Interviewer: The target is an acylphosphatase from an unclassified Chloroflexota bacterium: MPELAYLTATVHGHVKGVYYRAFTSRLAKSLGLRGYVRNLREMNAVQIHAEGPKEKLEELVSQLEVGPPESVVEQIDIDWSAFTGQFSNFEVRS

The starting binder is an antibody Fv: VH: QVQLVQSGAEVKKPGASVKVSCKASGYTDEFAFVNWMRQAPGQGLEWMGWIKEFFDQTTYADKFQGRVTFTLDTSISTAYMELSRLRSDDTAVYYCARDVYIDGYIPRVPGIWGQGTLVTVSS VL: DVVMTQSPLSLPVTLGQPASISCRSSQSLVGSSINIYLHWYLQKPGQSPQLLIYLVSNRFSGVPDRFSGSGSGTDFTLKISRVEAEDVGVYYCMQVRGKFSTFGQGTKLEIK

The two are predicted to dock like this:
Amino acid sequence: MPELAYLTATVHGHVKGVYYRAFTSRLAKSLGLRGYVRNLREMNAVQIHAEGPKEKLEELVSQLEVGPPESVVEQIDIDWSAFTGQFSNFEVRS
Amino acid sequence: QVQLVQSGAEVKKPGASVKVSCKASGYTDEFAFVNWMRQAPGQGLEWMGWIKEFFDQTTYADKFQGRVTFTLDTSISTAYMELSRLRSDDTAVYYCARDVYIDGYIPRVPGIWGQGTLVTVSS
Amino acid sequence: DVVMTQSPLSLPVTLGQPASISCRSSQSLVGSSINIYLHWYLQKPGQSPQLLIYLVSNRFSGVPDRFSGSGSGTDFTLKISRVEAEDVGVYYCMQVRGKFSTFGQGTKLEIK
């Protein structure tokens, strides 16, 4: 059985207004991951909450480092935690 | 296992363009990066950029921005690199490379290289 | 832009002796990913580059165990415990960070 995990990723840089959330949602759905993505109000950052197989979460992070064409990713902060199973889909939140 | 076969050697005059193809055999993945590199005679490897199918993404190294275009024809599993306004210092062997996907999920490890395409630019 | 600096650029070695190649990045390769994307390649004369070591320290399939990689941050090392005739060629480090990649200048290993 694949190891299941919960990932919180905070992506810093020129990542707002460049389709980063749309890119993330499409990527996560293609990888079979569940959770959400949102802009952080007080900083130039996007935060991702994702659950699923750890190997797919690791692939998600490596693609997030690239980001969509107009983005500039400066840093990604990663936090791993236990799988909860609380999400039924992957969504974009405000 | 993926194998990459590149188009044959080219001789071009300054100011022309060249288009090099890179055909994958076997399975390919929309998330895989196709990297392009070149190597001038007696010189080191130089990264030119990459293309992938997912989200129609390309990235070019700054040195080549404005002169190079990468395209992908997924129906025939073939990537293309076109370099325009050729100069004599563009004479090089051009390589494509794809990821080996470590443990089946770790990308960004170019491990499958084409055989190289010599492009000679001379008057 | 991340600049990768290799040393030495020329490395004459006696058969059976160890060799060490250094690669230094202008920026830390830690902290932007869960993996450190630093790879080593060997280009034998007349051939395409071949992957030796991936993600700092992991030998690629079929690579002899006399090759090892180490490092973190900005400093990385490839070691060959006992050089053999088939090890002749040019060694490159390659980094991957964000959208971009760069190679070191190459280290030409020769038997003296």
């Amino acid at each position: 059985m694949p190891e299941l995990a919960y990932l919180t990723a905070t992506v810093h840089g020129h990542v707002k207004g460049v389709y980063y959330r749309a890119f993330t949602s499409r990527l996560a759905k293609s990888l079979g991951l569940r959770g959400y993505v949102r802009n952080l109000r007080e900083m130039n950052a996007v935060q991702i909450h994702a659950e699923g197989p750890k190997e797919k979460l690791e692939e998600l992070v490596s693609q997030l480092e690239v980001g969509p064409p107009e983005s500039v990713v400066e840093q990604i902060d990663i936090d791993w935690s236990a799988f909860t199973g609380q999400f039924s889909n992957f969504e974009v939140r405000s | 296992q993926v194998q990459l076969v590149q188009s044959g050697a080219e001789v071009k005059k300054p100011g022309a363009s060249v288009k090099v193809s890179c055909k994958a055999s076997g399975y390919t993945d929309e998330f895989a990066f196709v990297n392009w590199m070149r190597q001038a005679p007696g010189q080191g490897l130089e990264w030119m950029g990459w293309i992938k199918e997912f989200f129609d993404q390309t990235t070019y190294a700054d040195k080549f921005q404005g002169r190079v275009t990468f395209t992908l024809d997924t129906s025939i599993s073939t990537a293309y690199m076109e370099l325009s306004r050729l100069r004599s210092d563009d004479t090089a062997v051009y390589y494509c490379a794809r990821d080996v996907y470590i443990d089946g999920y770790i990308p960004r490890v170019p491990g499958i290289w084409g055989q190289g395409t010599l492009v000679t630019v001379s008057s | 832009d991340v600049v990768m600096t290799q040393s030495p650029l020329s490395l004459p070695v006696t058969l059976g002796q160890p060799a060490s190649i250094s690669c230094r990045s202008s920026q830390s390769l830690v902290g932007s990913s869960i993996n450190i994307y630093l790879h080593w390649y060997l280009q034998k004369p007349g051939q395409s580059p071949q992957l030796l070591i991936y993600l700092v320290s992991n030998r690629f399939s079929g690579v002899p165990d006399r090759f090892s990689g180490s490092g973190s941050g900005t400093d990385f090392t490839l070691k060959i415990s006992r050089v053999e005739a088939e090890d002749v060629g040019v060694y490159y480090c390659m980094q991957v960070r964000g959208k971009f990649s760069t190679f070191g200048q190459g280290t030409k290993l020769e038997i003296k």

Where do they meet?

Designer: Mainly on the target's helices, around Phe23 to Leu31 and Glu58 to Val66, along with the loop that follows and the strand carrying Ile78. Every structure and binding outcome here is computed by a prediction model, not measured. Binder residues take H: or L: for the heavy or light chain, and target residues have no prefix. Numbering runs sequentially along each chain.

Interviewer: True or false: H:K52Q boosts affinity for the target.

Designer: True, predicted affinity goes up, and the mutation is kept. In CDR-H2, both lysine and glutamine hydrogen-bond to Gln63, so a neutral partner may simply be cheaper to bury. The neighbors also shift: H:Phe54 leaves Phe23 for Ser30 and a backbone hydrogen bond to Arg26, while H:Phe55 trades Pro68 and Pro69 for Leu27.

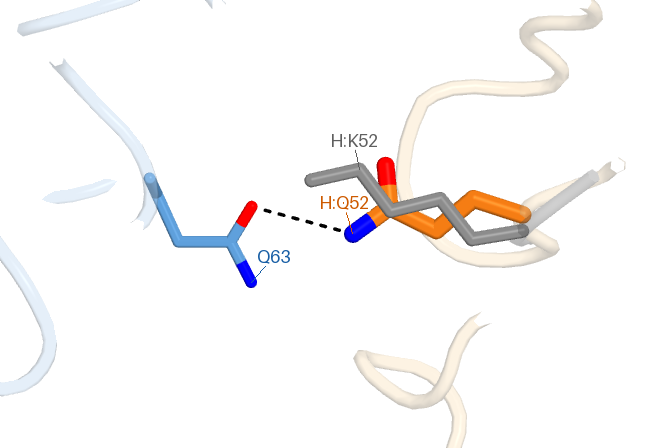
H:K52Q beside Gln63, with the old side chain in gray, the new one in orange and the target in blue. Here and below, any dashes link polar atoms that lie close in one sampled model; a bond that most other predictions lack is treated as absent in the text.

Interviewer: Should I prioritize L:K99E when choosing which binders to make?

Designer: No, predicted binding falls sharply. L:Lys99 in CDR-L3 hydrogen-bonds to the backbone of Val66, Pro68 and Ser71 and to the Ser71 side chain, while lying against Val66 and Pro69. With glutamate, the binder has no reliable placement. Backbone oxygens that welcome lysine's positive tip probably repel a carboxylate.

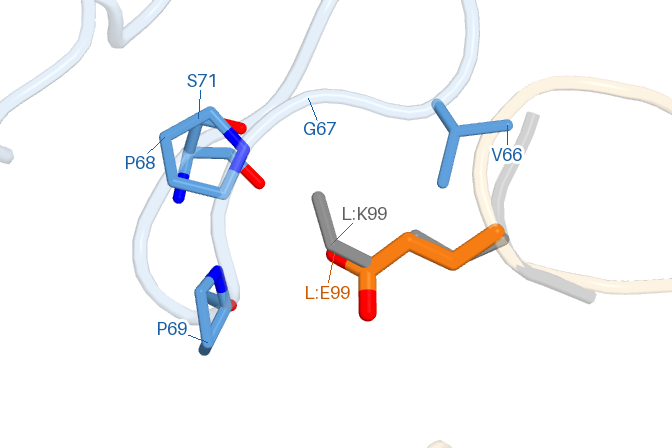
L:K99E laid onto the earlier design's pose, with Val66 to Pro69 and Ser71.

Interviewer: I need a binder at least as good as the best design so far. Does L:K99N clear that bar?

Designer: No, it is predicted to fall far short, and no convincing complex emerges. Asparagine can donate hydrogen bonds, but it likely lacks the reach and charge to replace lysine at that target loop.

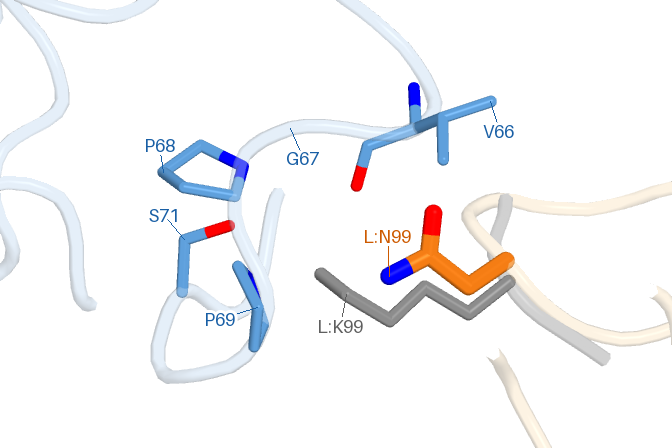
L:K99N overlaid on the earlier design's pose, near Val66 to Pro69 and Ser71.

Interviewer: Say whether H:F54E hurts or helps binding.

Designer: It hurts badly in the prediction. H:Phe54 in CDR-H2 rests against Arg26 and Ser30, and its backbone hydrogen-bonds to Arg26. Glutamate might seem a natural partner for arginine, yet this candidate's pose is too uncertain to read. My inference is that the helix surface needs the ring's broad, nonpolar cover.

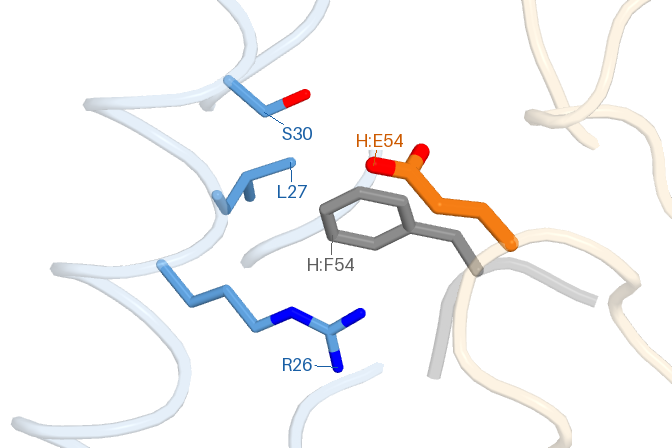
H:F54E laid onto the earlier design's pose, with Arg26, Leu27 and Ser30.

Interviewer: True or false: L:Y37P raises affinity.

Designer: False; modelled affinity stays level, and tyrosine remains. L:Tyr37 in CDR-L1 touches Glu65 and hydrogen-bonds to it, whereas proline makes no lasting contact with the target. That interaction appears dispensable.

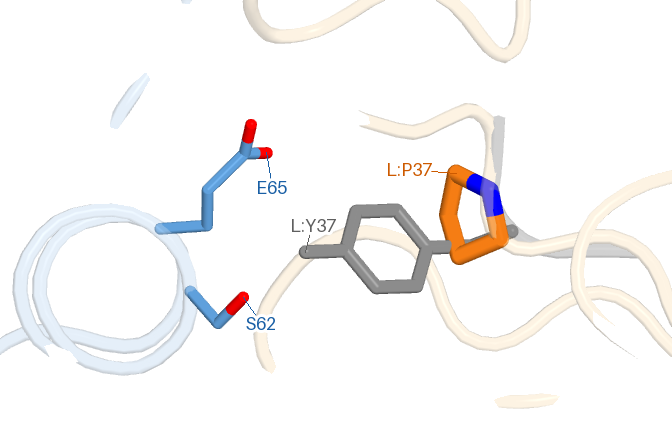
L:Y37P with Ser62 and Glu65.

Interviewer: Does L:K99Y deserve priority?

Designer: No, expected binding drops steeply. Lysine's hydrogen bonds to the target loop give way to a complex with no dependable pose. A bulky, neutral ring probably cannot fit among those oxygens as a slender, charged side chain does.

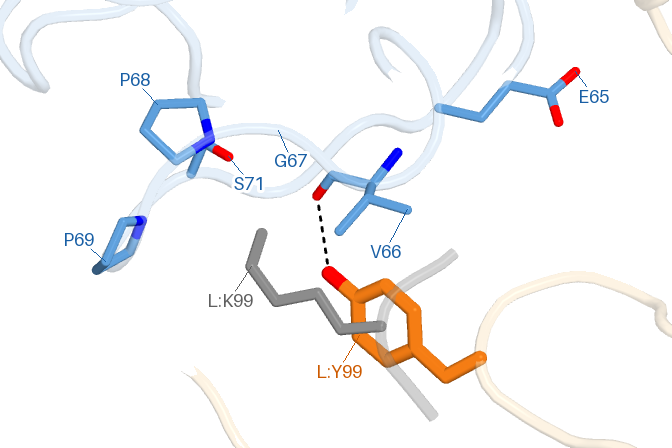
L:K99Y with Glu65 to Pro69 and Ser71.

Interviewer: Is H:F31L at least as good as the best design so far?

Designer: Yes, it is predicted to surpass it, and joins H:K52Q. In CDR-H1, phenylalanine contacts the target's Leu27 and Leu31, while the new leucine keeps only Leu27. A smaller hydrophobic group may sit more comfortably, though the contacts alone don't explain the gain.

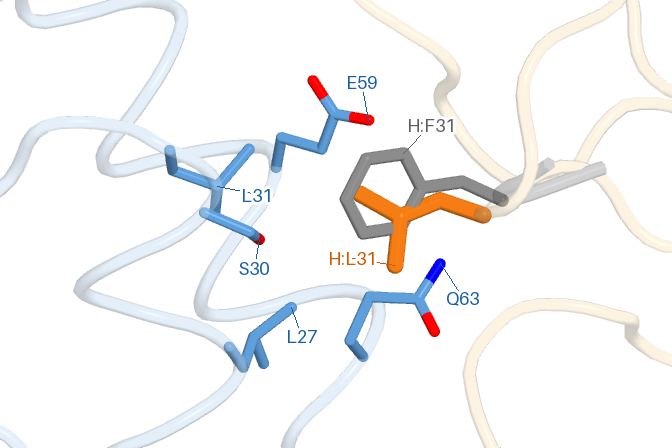
H:F31L among the target's Leu27, Ser30, Leu31, Glu59 and Gln63.

Interviewer: Does L:G31I hurt or help?

Designer: It helps predicted binding and is carried forward too. The CDR-L1 glycine already makes a backbone-to-backbone hydrogen bond with Ile76 in the target's strand. Isoleucine preserves it and settles against Glu65, Gln75 and Ile76. It plausibly fills empty space, and its branched side chain may also steady the loop in a strand-like shape.

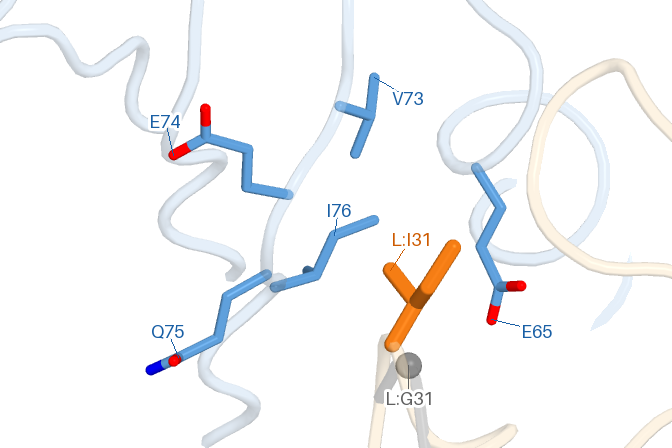
L:G31I with Glu65 and Val73 to Ile76.

Interviewer: True or false: on this updated design, L:K99Y boosts affinity.

Designer: False; computed affinity again goes far down, so lysine stays. Tyrosine only grazes Val66 and Ser71, and lysine's hydrogen bonds disappear. Elsewhere, L:Ser32 loses contact with Ile76. H:Arg108 gains a hydrogen bond to Ser62, apparently too little to compensate.

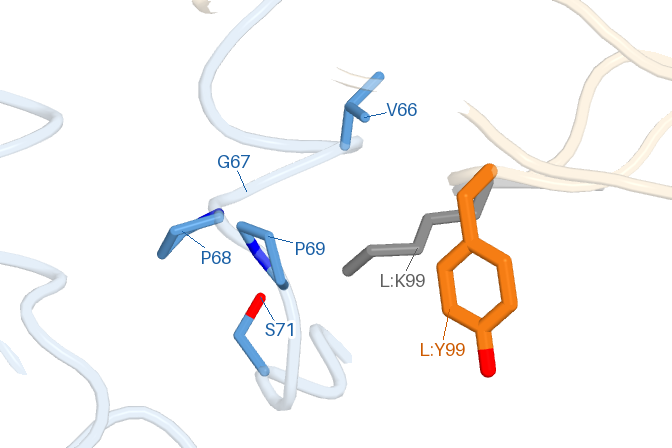
L:K99Y beside Val66 to Pro69 and Ser71.

Interviewer: Should I put L:I34L ahead of other candidates?

Designer: There is no particular reason to; predicted binding is about the same. L:Ile34 in CDR-L1 nestles against Glu58, Val61, Ile78 and Trp80, while leucine retains only Glu58 and Val61. The patch seems to accept either hydrophobic shape, and isoleucine stays.

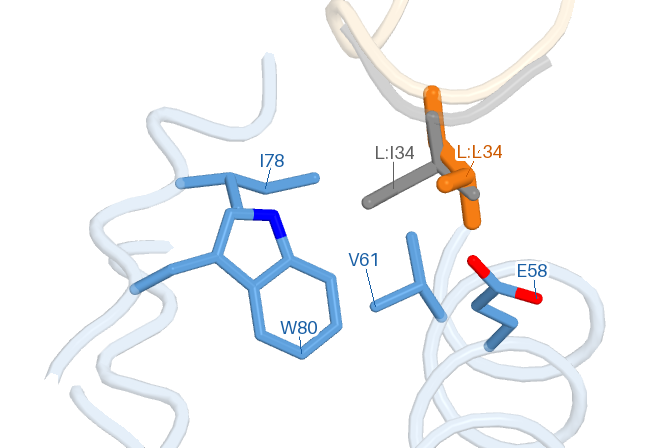
L:I34L with Glu58, Val61, Ile78 and Trp80.

Interviewer: Does H:I106R clear the bar set by the best design so far?

Designer: Yes, it matches it in the prediction, without replacing it. H:Ile106 in CDR-H3 has no consistent target contact. Arginine lies against Glu59 and forms a salt bridge with it, but also comes near the positive Lys56, and L:Tyr37 loses a hydrogen bond to Ser62 that arrives with L:G31I. The gains and costs may cancel.

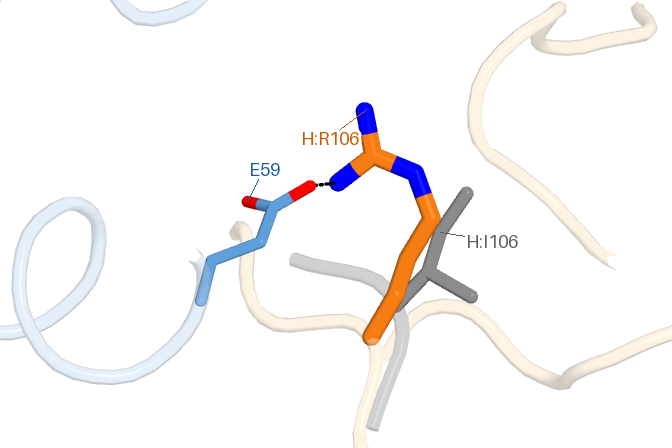
H:I106R beside Glu59.

Interviewer: Say whether H:W50Q hurts or helps.

Designer: Neither, as modelled, so it is not adopted. H:Trp50 in CDR-H2 leans on Val66. Glutamine has no stable contact, and H:Phe33 also comes away from Gln63. Despite its size, the tryptophan seems to contribute little.

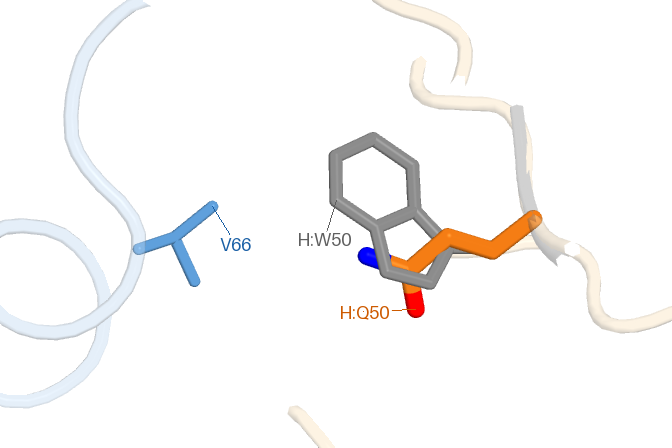
H:W50Q beside Val66.

Interviewer: True or false: L:F60Y increases affinity.

Designer: False; expected affinity stays level, and phenylalanine remains. Neither ring engages the target steadily from this CDR-L2 position, so the added hydroxyl presumably has no partner there.

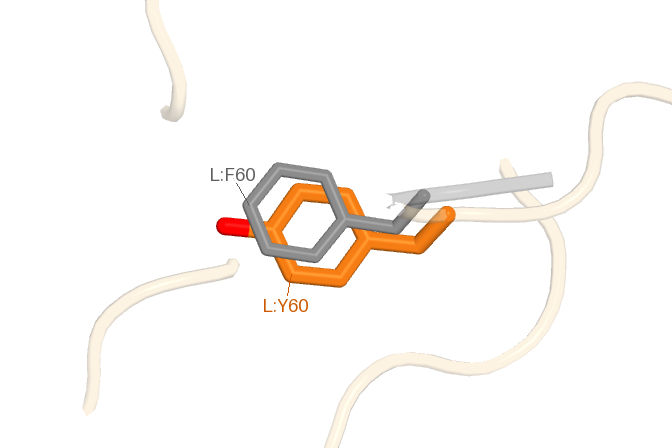
L:F60Y, with no target residue close enough to draw.

Interviewer: Should I prioritize H:F33M?

Designer: Not especially; computed binding is essentially unchanged, and the mutation is left out. H:Phe33 in CDR-H1 covers Gln63 and Val66, and methionine keeps just Val66. A flexible nonpolar chain seems an adequate substitute for the ring.

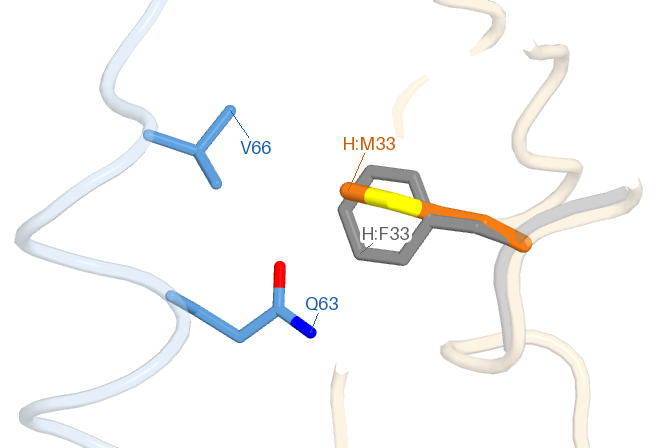
H:F33M with Gln63 and Val66.

Interviewer: I need to at least equal the best design so far. Does H:G104N manage that?

Designer: Yes, it is a predicted match, though glycine stays. This CDR-H3 position goes from no regular target contact to a hydrogen bond with Glu55. Such a bond may gain little when both partners could bond to water instead.

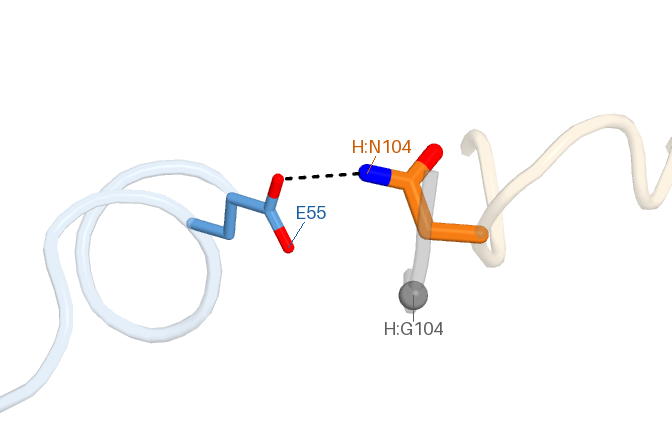
H:G104N beside Glu55.

Interviewer: Does H:Y105N help binding or hurt it?

Designer: Neither, according to the prediction, so tyrosine is retained. H:Tyr105 in CDR-H3 lies against Glu59, and asparagine hydrogen-bonds to that same residue instead. It looks like an even trade.

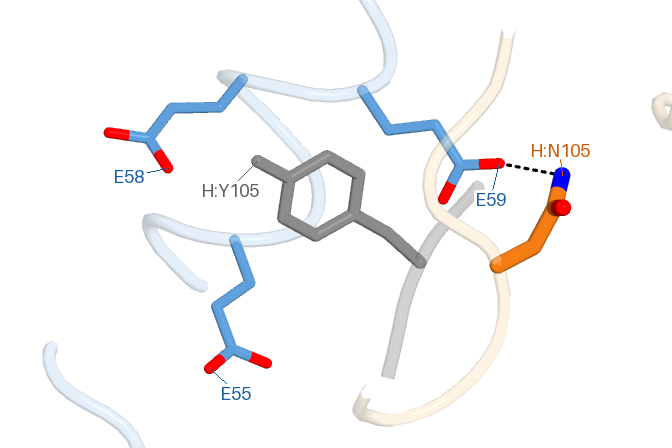
H:Y105N with Glu55, Glu58 and Glu59.

Interviewer: True or false: H:F55H improves affinity.

Designer: False; predicted affinity holds level, and the candidate is set aside. H:Phe55 in CDR-H2 contacts Phe23, Arg26 and Leu27, while the smaller, more polar histidine keeps only Phe23. Meanwhile H:Phe54 picks up Leu27 and H:Arg108 hydrogen-bonds to Ser62, which may offset the loss.

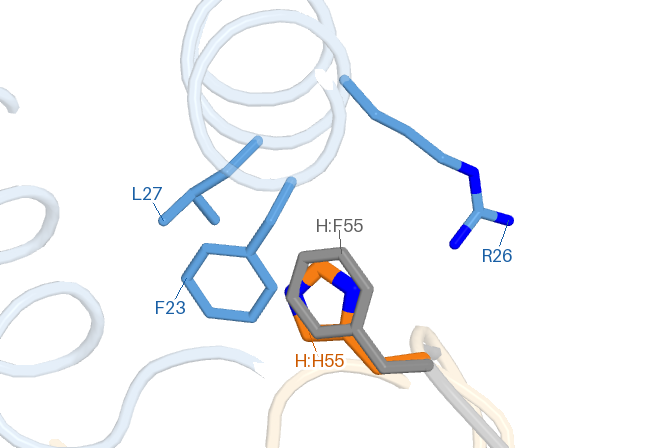
H:F55H with Phe23, Arg26 and Leu27.

Interviewer: Should H:L31K be a priority to make?

Designer: No particular reason; modelled binding is about the same, so leucine stays. Lysine keeps leucine's contact with Leu27, probably through its hydrocarbon stem, and its backbone hydrogen-bonds to Gln63. H:Pro107 also meets Gln63, without evident benefit.

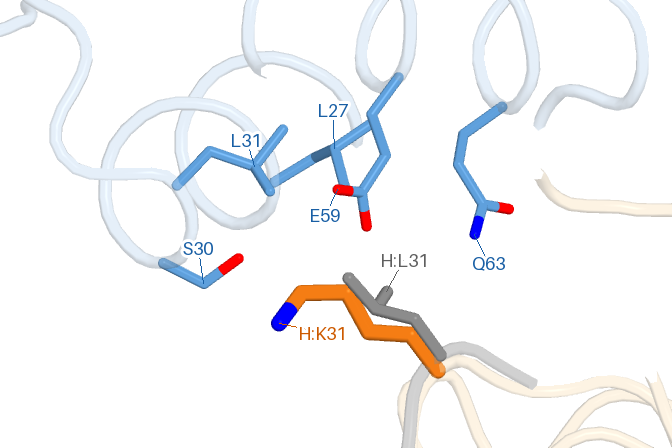
H:L31K among the target's Leu27, Ser30, Leu31, Glu59 and Gln63.

Interviewer: Which design is best overall?

Designer: The one combining H:K52Q, H:F31L and L:G31I, which has a confidently modelled interface and is predicted to bind far better than the start: VH: QVQLVQSGAEVKKPGASVKVSCKASGYTDELAFVNWMRQAPGQGLEWMGWIQEFFDQTTYADKFQGRVTFTLDTSISTAYMELSRLRSDDTAVYYCARDVYIDGYIPRVPGIWGQGTLVTVSS VL: DVVMTQSPLSLPVTLGQPASISCRSSQSLVISSINIYLHWYLQKPGQSPQLLIYLVSNRFSGVPDRFSGSGSGTDFTLKISRVEAEDVGVYYCMQVRGKFSTFGQGTKLEIK

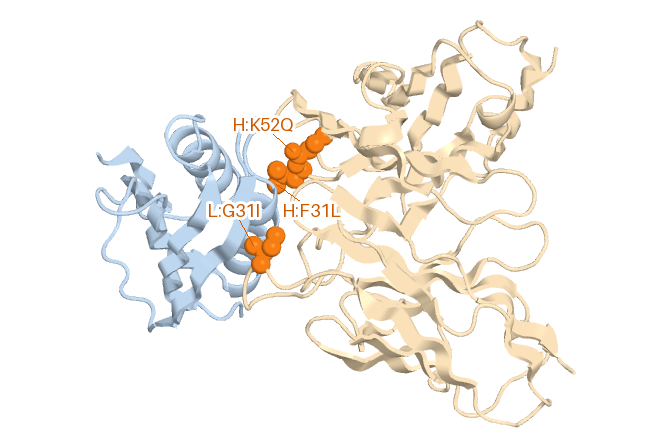
The whole final complex, with the target in pale blue, the binder in pale orange and side chains that differ from the start as orange spheres.

Interviewer: So what does this target want from a binder?

Designer: The predictions favor two apparent anchors. One is L:Lys99, a long, positive hydrogen-bond donor reaching the backbone between Val66 and Ser71. The other is H:Phe54, a nonpolar ring against Arg26 and Ser30, although glutamate is its only comparison. Around them, they favor neutral H:Gln52 facing Gln63, branched and hydrophobic L:Ile31 beside the Ile76 strand, and an aliphatic chain such as H:Leu31, rather than phenylalanine, against Leu27.

The other positions sampled tolerate their individual mutations, and extra polar contacts from CDR-H3 to Glu55 or Glu59 bring no predicted gain. What the predictions say to avoid is glutamate in place of H:Phe54, and glutamate, asparagine or tyrosine in place of L:Lys99.